Mutating a minibinder against a PIN domain-containing protein

The starting design is a 73-residue minibinder that lays its N-terminal loop and third helix against a PIN domain-containing protein from Pseudomonadota. All structures and binding effects described here are computed, and none has been measured.

Target sequence: MQNYPNIKLLLDTHVFLWLMNGENELSIKAKEILEQSLIDGSVAISAISLWEISMLHARERILLNQPCLTWIKRSLEAPGITLYPLTPEVTVESTSLPGGFHGDPADRIIVATARVLGIPLITRDQKILDYGKDNYLHCIKA

Starting design: EKVLIIDASPEQREEFEEIIEFLKGISPEEREKYKKKVRVAEELHKSGSPAIPAYLYVLRKLKEKILRERREQ

This is the structural model for those sequences.
Amino acid sequence: MQNYPNIKLLLDTHVFLWLMNGENELSIKAKEILEQSLIDGSVAISAISLWEISMLHARERILLNQPCLTWIKRSLEAPGITLYPLTPEVTVESTSLPGGFHGDPADRIIVATARVLGIPLITRDQKILDYGKDNYLHCIKA
Amino acid sequence: EKVLIIDASPEQREEFEEIIEFLKGISPEEREKYKKKVRVAEELHKSGSPAIPAYLYVLRKLKEKILRERREQ
Repeated sequence: MQNYPNIKLLLDTHVFLWLMNGENELSIKAKEILEQSLIDGSVAISAISLWEISMLHARERILLNQPCLTWIKRSLEAPGITLYPLTPEVTVESTSLPGGFHGDPADRIIVATARVLGIPLITRDQKILDYGKDNYLHCIKA
Repeated sequence: EKVLIIDASPEQREEFEEIIEFLKGISPEEREKYKKKVRVAEELHKSGSPAIPAYLYVLRKLKEKILRERREQ
């Protein structure tokens, strides 16, 4: 049973971070797509993206302007972004991705989420973009 | 290896403050019509939320819509 009928775009973790950053590397095309999806309230991130953010912060790869837990909670209160859970369907899909995807566990979960929902994934990750070229999911290059 | 600093730009913060000031001046009818978005904007402003850069896209469209509706009256 699907409880999220309005989700139309999944963000990779780095795209979510770039969206929260005024100085970001998003292309003009990516910004236009994100703008429309945010207005429509149809954007999602995977729950695994929160874990990735926490790891990046713990390893000092990103600096946040608030304590990490506070930052994560507040970033999710914007009404245009839905946190999509690690469902049984996503879990199983992530370990049985077709075509030999060579991503780490978080990448596999994010790719699986987009596949289960049947929605595009916006990303700059070349391994994921290459997987999209083989038609295993619809990718949008950020 | 670079450390990525996650923060709104000065330009985004200035634009957000401008929209907050605009929203303070909307009519009671407009405030009731768009109360959910106005409430979110005020909460983000009060907390200094990291979601401001993302929500700015929504707020730009809200301001444009209100101004357009005033011209069409």

In the binder's N-terminal loop, L4 and I6 pair backbone to backbone with target L63, while I6 rests on target L17, M20, L64 and W71. On helix 3, binder A54, Y57 and V58 cover target L19, M20, E35, L38 and I39. Below, residues belong to the binder unless marked as the target's. Each round mutates the current lead, the best design so far, and is compared with it.

Round 1. Q: What does D7I/R13K/P50S do? D7 hydrogen-bonds to target N21, G22 and N65, R13 grazes target N65, and P50 rests on target W71, R74 and S75.
A: Predicted binding is reduced, so the starting design stays. S50 gains hydrogen bonds around target N65, but I7 and K13 hold no lasting contact. Losing the bonds of D7 may outweigh that gain.

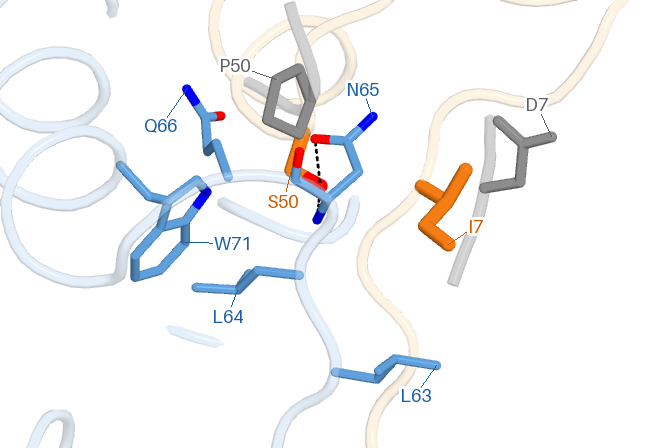
P50S and D7I near target N65, Q66 and W71, with old side chains gray, new ones orange and target residues blue. Throughout, dashed lines are the polar contacts of just the one model drawn; the text counts only contacts that most of the models share.

Round 2. Q: How does L4M/D7E/S49D fare? L4 pairs with the backbone of target R61 and L63, D7 bonds to target N21, G22 and N65, and S49 brushes target R74.
A: It underperforms in silico and is dropped. M4 reaches target W18, but E7 loses the hydrogen bonds to target G22 and N65. D49 also lies near target E77, where like charges probably repel.

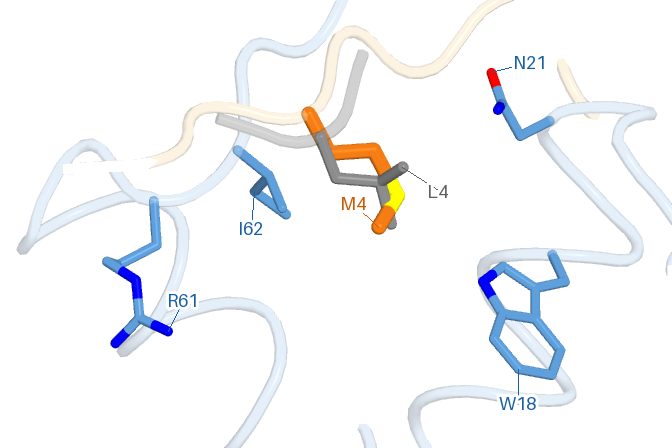
L4M beside target W18, N21, R61 and I62.

Round 3. Q: What follows from I5R/K61R? I5 touches target L63 and bonds through its backbone to target N21, while K61 leans on target I39.
A: The variant is predicted to bind more tightly and becomes the current lead. Both arginines keep the old contacts, binder R61 adds a salt bridge to target E35, and S49 bonds to the backbone of target R74. The new charge pair is a plausible cause, though neither mutation is tested alone.

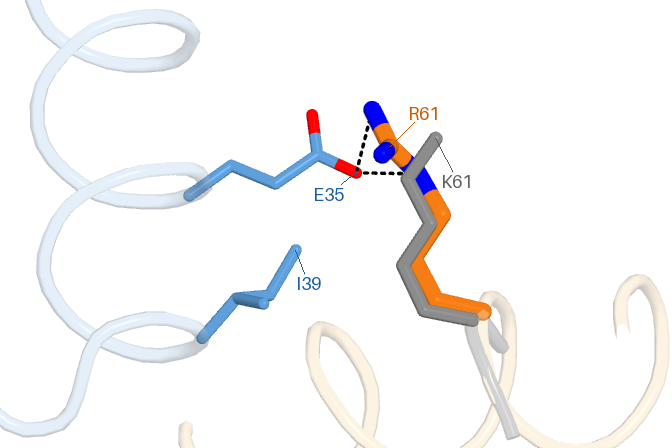
K61R with target E35 and I39.

Round 4. Q: What about L4M/S9Q/P53F? L4 pairs with target R61 and L63, S9 touches target G22, and P53 sits on target M20.
A: Predicted binding is greatly reduced, and the mutations are discarded. M4 again meets target W18 and Q9 bonds to the backbone of target N21. However, F53 lies on target G22, and both it and I6 are off target M20. A bulky ring may fit poorly where the compact proline sat.

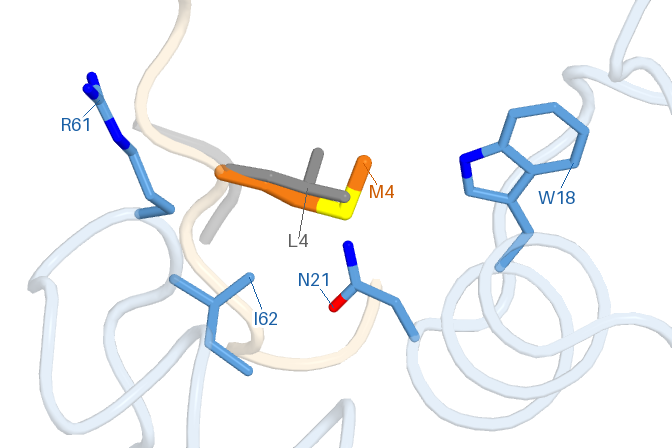
L4M among target W18, N21, R61 and I62.

Round 5. Q: How does L4Y/Y57W/V58I compare? L4 makes backbone bonds to target R61 and L63, Y57 covers target L19, E35 and L38, and V58 touches target L38.
A: It outperforms the current lead in silico and replaces it. The pose shifts, with Y4 nestling among target L17, W18, N21, I62 and W71 and pairing with target L63 and N65. W57 extends to target K31 and L34, and I58 spans target E35, L38 and I39. The larger side chains probably bury more nonpolar surface, but their shares cannot be separated.

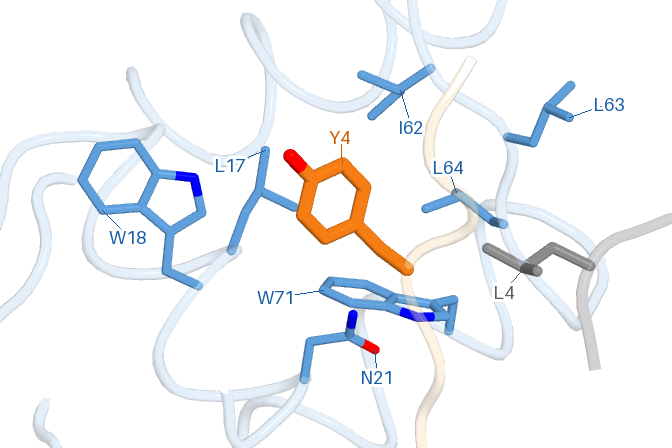
L4Y with target L17, W18, I62 and W71, the old binder overlaid on the new pose.

Round 6. Q: What happens with K36E/E43D/R61S? K36 touches target I39 and forms a salt bridge with target D40, E43 grazes target P79, and binder R61 bridges to target E35.
A: This design is predicted to bind far more weakly and is set aside. Both salt bridges vanish, S61 rests on target I39, and the binder shifts, drawing Y4 off target L17. Removing positive charge beside two target acids is a likely cause.

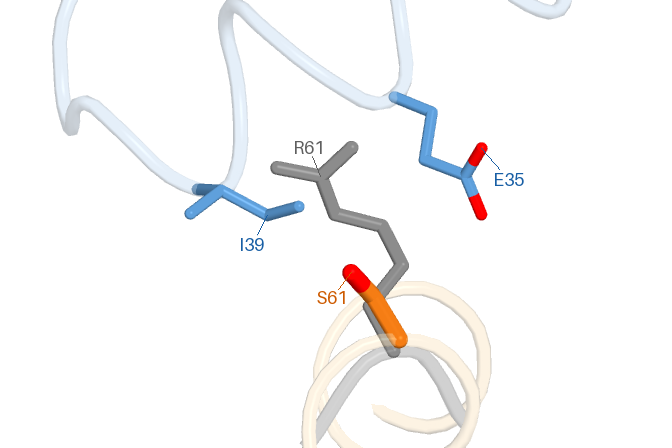
Binder R61S near target E35 and I39, the old binder overlaid on the new pose.

Round 7. Q: What is the effect of K2N/K37Y/L44R? K2 forms salt bridges with target E23 and E25, K37 forms one with target E35, and L44 lies against target P79.
A: It underperforms by a wide margin in silico, leaving the current lead in place. N2 retains only backbone pairing with target L63, while Y37 and R44 bond to the backbones of target I39 and E77, respectively. Those bonds apparently cannot replace the lost charge pairs.

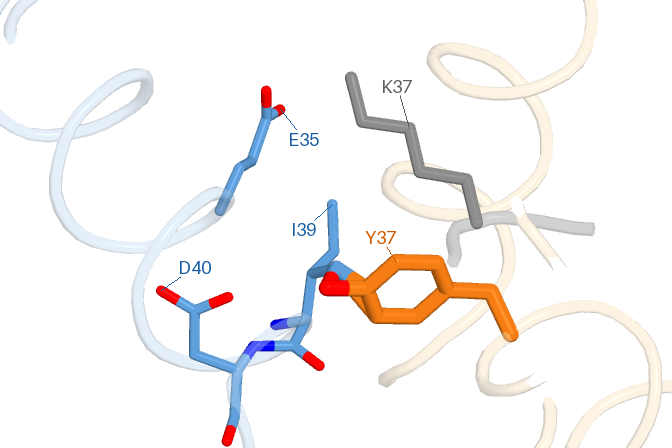
K37Y beside target E35, I39 and D40.

Round 8. Q: Where does K2R/Y4H/I58S lead? K2 bridges to target E23 and E25, Y4 occupies the patch around target L17 and W18, and I58 covers target E35, L38 and I39.
A: Predicted binding is sharply reduced, and nothing is kept. In a shifted pose, H4 makes only backbone bonds, while R2 and S58 scarcely reach the target. Smaller, more polar residues at 4 and 58 probably give up valuable hydrophobic packing.

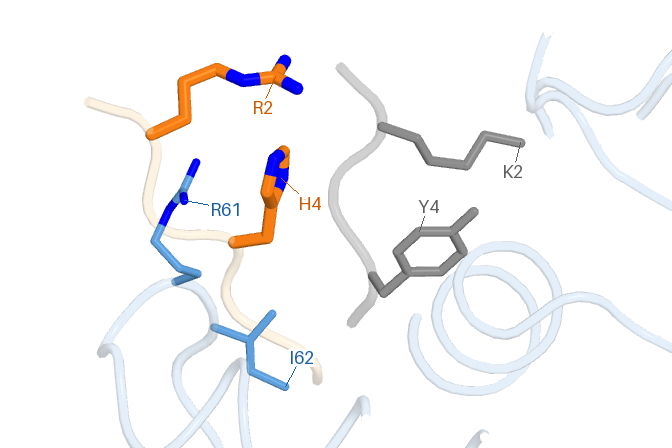
Y4H and K2R near target R61 and I62, the old binder overlaid on the new pose.

Round 9. Q: What comes of V3R/I6E/D7E? V3 touches target L63 and N65, I6 lies on target Q66, W71, R74 and S75, and D7 bonds to target Q66 and bridges to target R74.
A: The variant is predicted to bind more weakly and is dropped. R3 stays on target L63, and E6 takes over the polar partners of D7, leaving E7 with only glancing contact. The salt bridge merely moves, likely at the cost of putting charge against target W71.

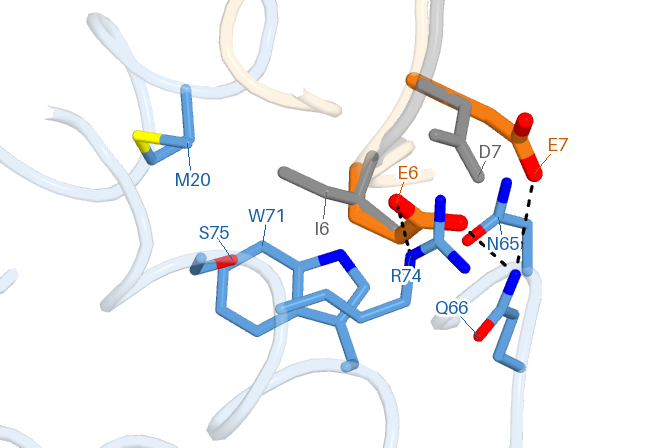
I6E and D7E with target Q66, W71 and R74.

Round 10. Q: How does E1Q/D7W/A54M do? E1 brushes target L63, D7 engages target Q66 and R74, and A54 sits on target L19 and M20.
A: It heavily underperforms in silico and is not retained. M54 reaches further, to target L38 and I81, and W7 lies along target L63 to N65. Meanwhile the pose shifts, and Y4 leaves target L17 and N21. The added bulk may pry the binder from its seat.

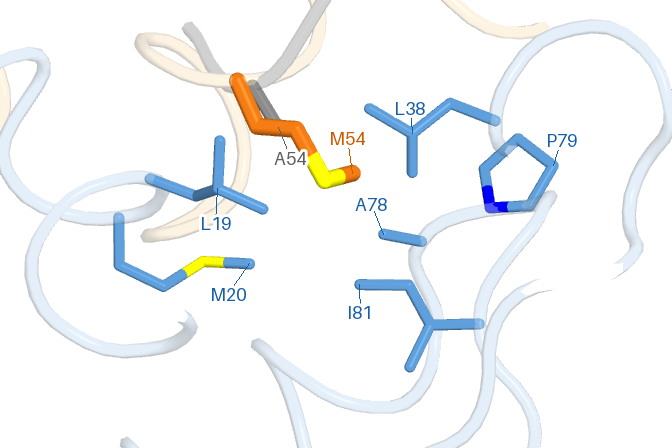
A54M among target L19, M20, L38 and I81.

Round 11. Q: What does V3I/Y4I/R5S change? V3 and R5 both touch target N65, and between them Y4 contacts target L17, W18, N21, I62 and W71.
A: Predicted binding is much reduced, so the current lead stands. I4 makes only backbone bonds, and its pairing slips back to target R61 and L63. This suggests that the tyrosine ring helps hold the loop in its newer alignment.

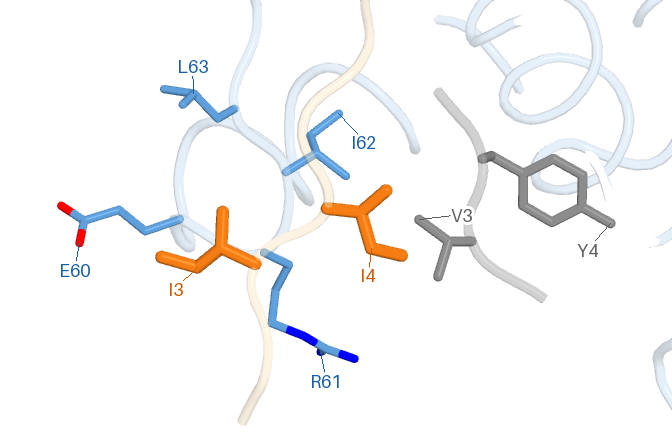
Y4I and V3I along target E60 to L63, the old binder overlaid on the new pose.

Round 12. Q: What results from K36R/R61K? K36 touches target I39 and bridges to target D40, and binder R61 bridges to target E35.
A: The design is predicted to bind much more weakly and is discarded. K61 keeps its salt bridge, but R36 finds no stable partner, the pose shifts, and Y4 loses target L17. The contacts do not explain why such conservative swaps move the binder.

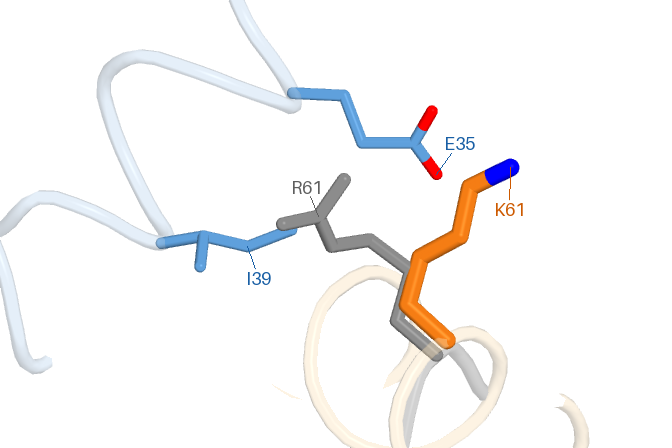
Binder R61K near target E35 and I39, the old binder overlaid on the new pose.

Round 13. Q: And K36R/L59F/K65E? K36 contacts target I39 and D40, while L59 and K65 have no lasting contact with the target.
A: Predicted binding is improved, and all three mutations enter the current lead. Here R36 does bridge to target D40, F59 just grazes target I39, and E65 has no partner. These contacts offer no clear reason for the gain.

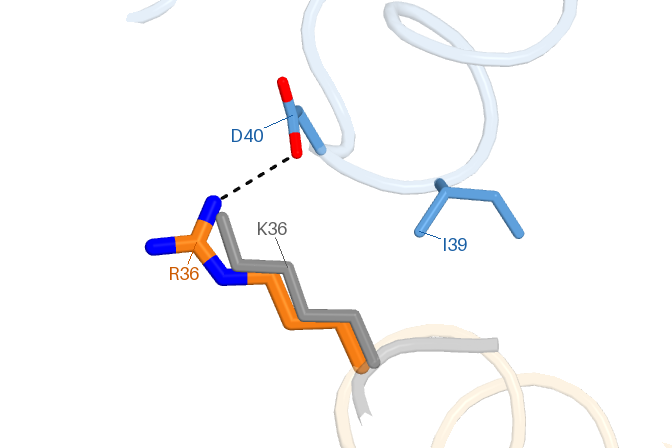
K36R with target I39 and D40.

Round 14. Q: How does K2R/E14A/Y34H turn out? K2 now only pairs with the backbone of target L63, and neither E14 nor Y34 holds on to the target.
A: It underperforms in silico and is left behind. R2 reaches target W18 and E25, but the pose shifts and Y4 loses its hydrogen bonds to target N65 and W71. The other two mutations might act indirectly, through the binder's own fold.

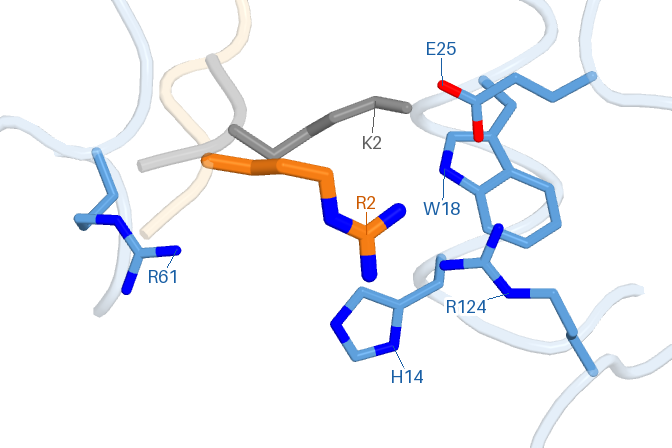
K2R near target W18, E25 and R61, the old binder overlaid on the new pose.

Round 15. Q: What about K2R/S9T/E43Q? K2 pairs with target L63, while S9 and E43 lack regular partners on the target.
A: Predicted binding is essentially unchanged, and the current lead stays. R2 gains salt bridges to target E23 and E25, and Q43 brushes target P79. Charge pairs near a chain end may be too exposed to water to add much.

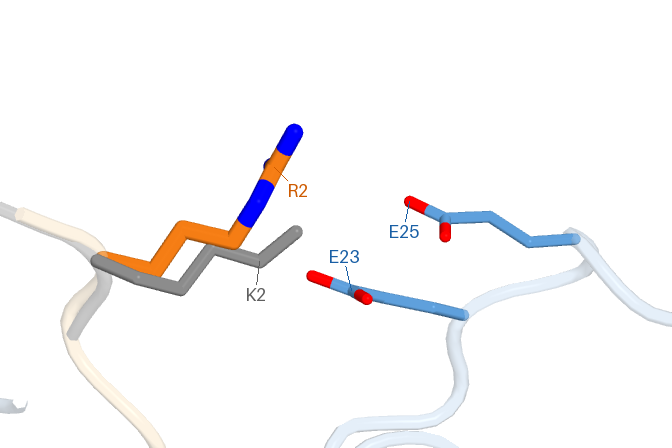
K2R with target E23 and E25.

Round 16. Q: What does K2R/R61K do? K2 pairs with the backbone of target L63, and binder R61 bridges to target E35.
A: The variant is predicted to bind about as tightly and is not adopted. Both interactions survive, which suggests that in this design either lysine or arginine can serve at these positions.

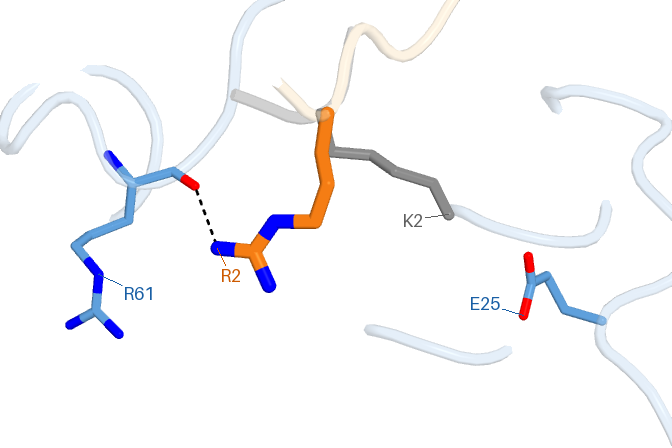
K2R beside target E25 and R61.

Round 17. Q: How does Y4L/A54F/I58E fare? Y4 lies on target L17, W18, N21 and I62, A54 on target L19 and M20, and I58 on target E35, L38 and I39.
A: Predicted binding is greatly reduced, and the mutations are dropped. No reliable pose emerges, so the new contacts are unknown. Losing the ring at 4, crowding position 54 and placing an acid near target E35 could each contribute.

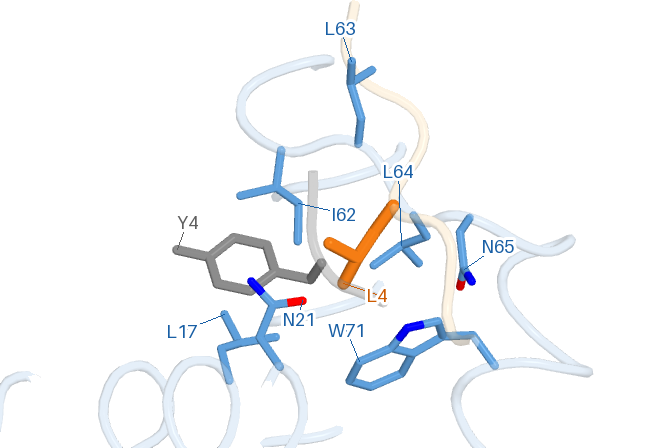
Y4L near target L17, N21, I62 and W71, the variant overlaid on the earlier design's pose.

Round 18. Q: What happens with W57Y/R61K? W57 rests against target N24, K31 and E35, and binder R61 bridges to target E35.
A: The design is predicted to bind far more weakly and is not kept. K61 holds its salt bridge, but Y57 misses target N24, K37 loses its bridge to target E35, and A54 leaves target M20. Since R61K is tolerated in round 16, the smaller ring at 57 is the likelier cause.

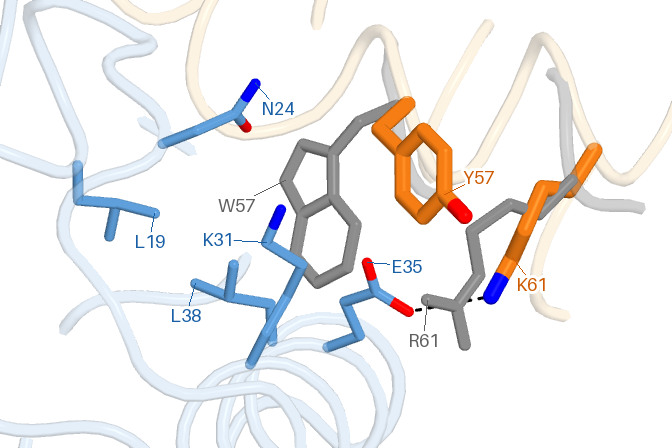
W57Y and binder R61K with target N24, K31 and E35.

The best design overall comes from round 13. It carries L4Y/I5R/K36R/Y57W/V58I/L59F/K61R/K65E, has a confidently modelled interface, and is predicted to bind far more tightly than the start.

Final design: EKVYRIDASPEQREEFEEIIEFLKGISPEEREKYKRKVRVAEELHKSGSPAIPAYLWIFRRLKEEILRERREQ

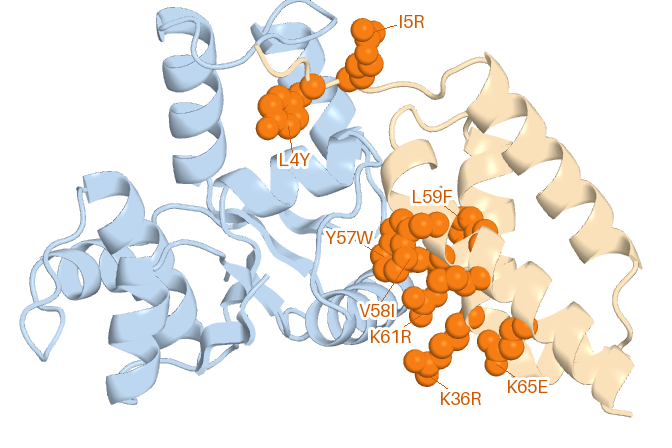
The final complex, with the target pale blue, the binder pale orange and side chains that differ from the start as orange spheres.

What does this target want from a binder? The predictions favor an N-terminal loop paired with the backbone of target L63 and N65. That loop carries tyrosine at 4 against target L17 and W18, a nonpolar residue at 6 on target W71, and aspartate at 7 for target Q66 and R74. On helix 3, they favor a small alanine at 54 over target L19 and M20, a broad tryptophan at 57, and a branched hydrophobic residue at 58 against target L38 and I39. Positive side chains at 36, 37 and 61 complement target D40 and E35, with arginine the safer choice at 61.

The predictions disfavor replacing the tyrosine at 4, adding bulk at 53 or 54, putting polar residues at 58, and removing the positive charges that face target E35 and D40. Extra salt bridges at position 2 bring no evident predicted gain. Because every round combines mutations, each of these preferences is an inference.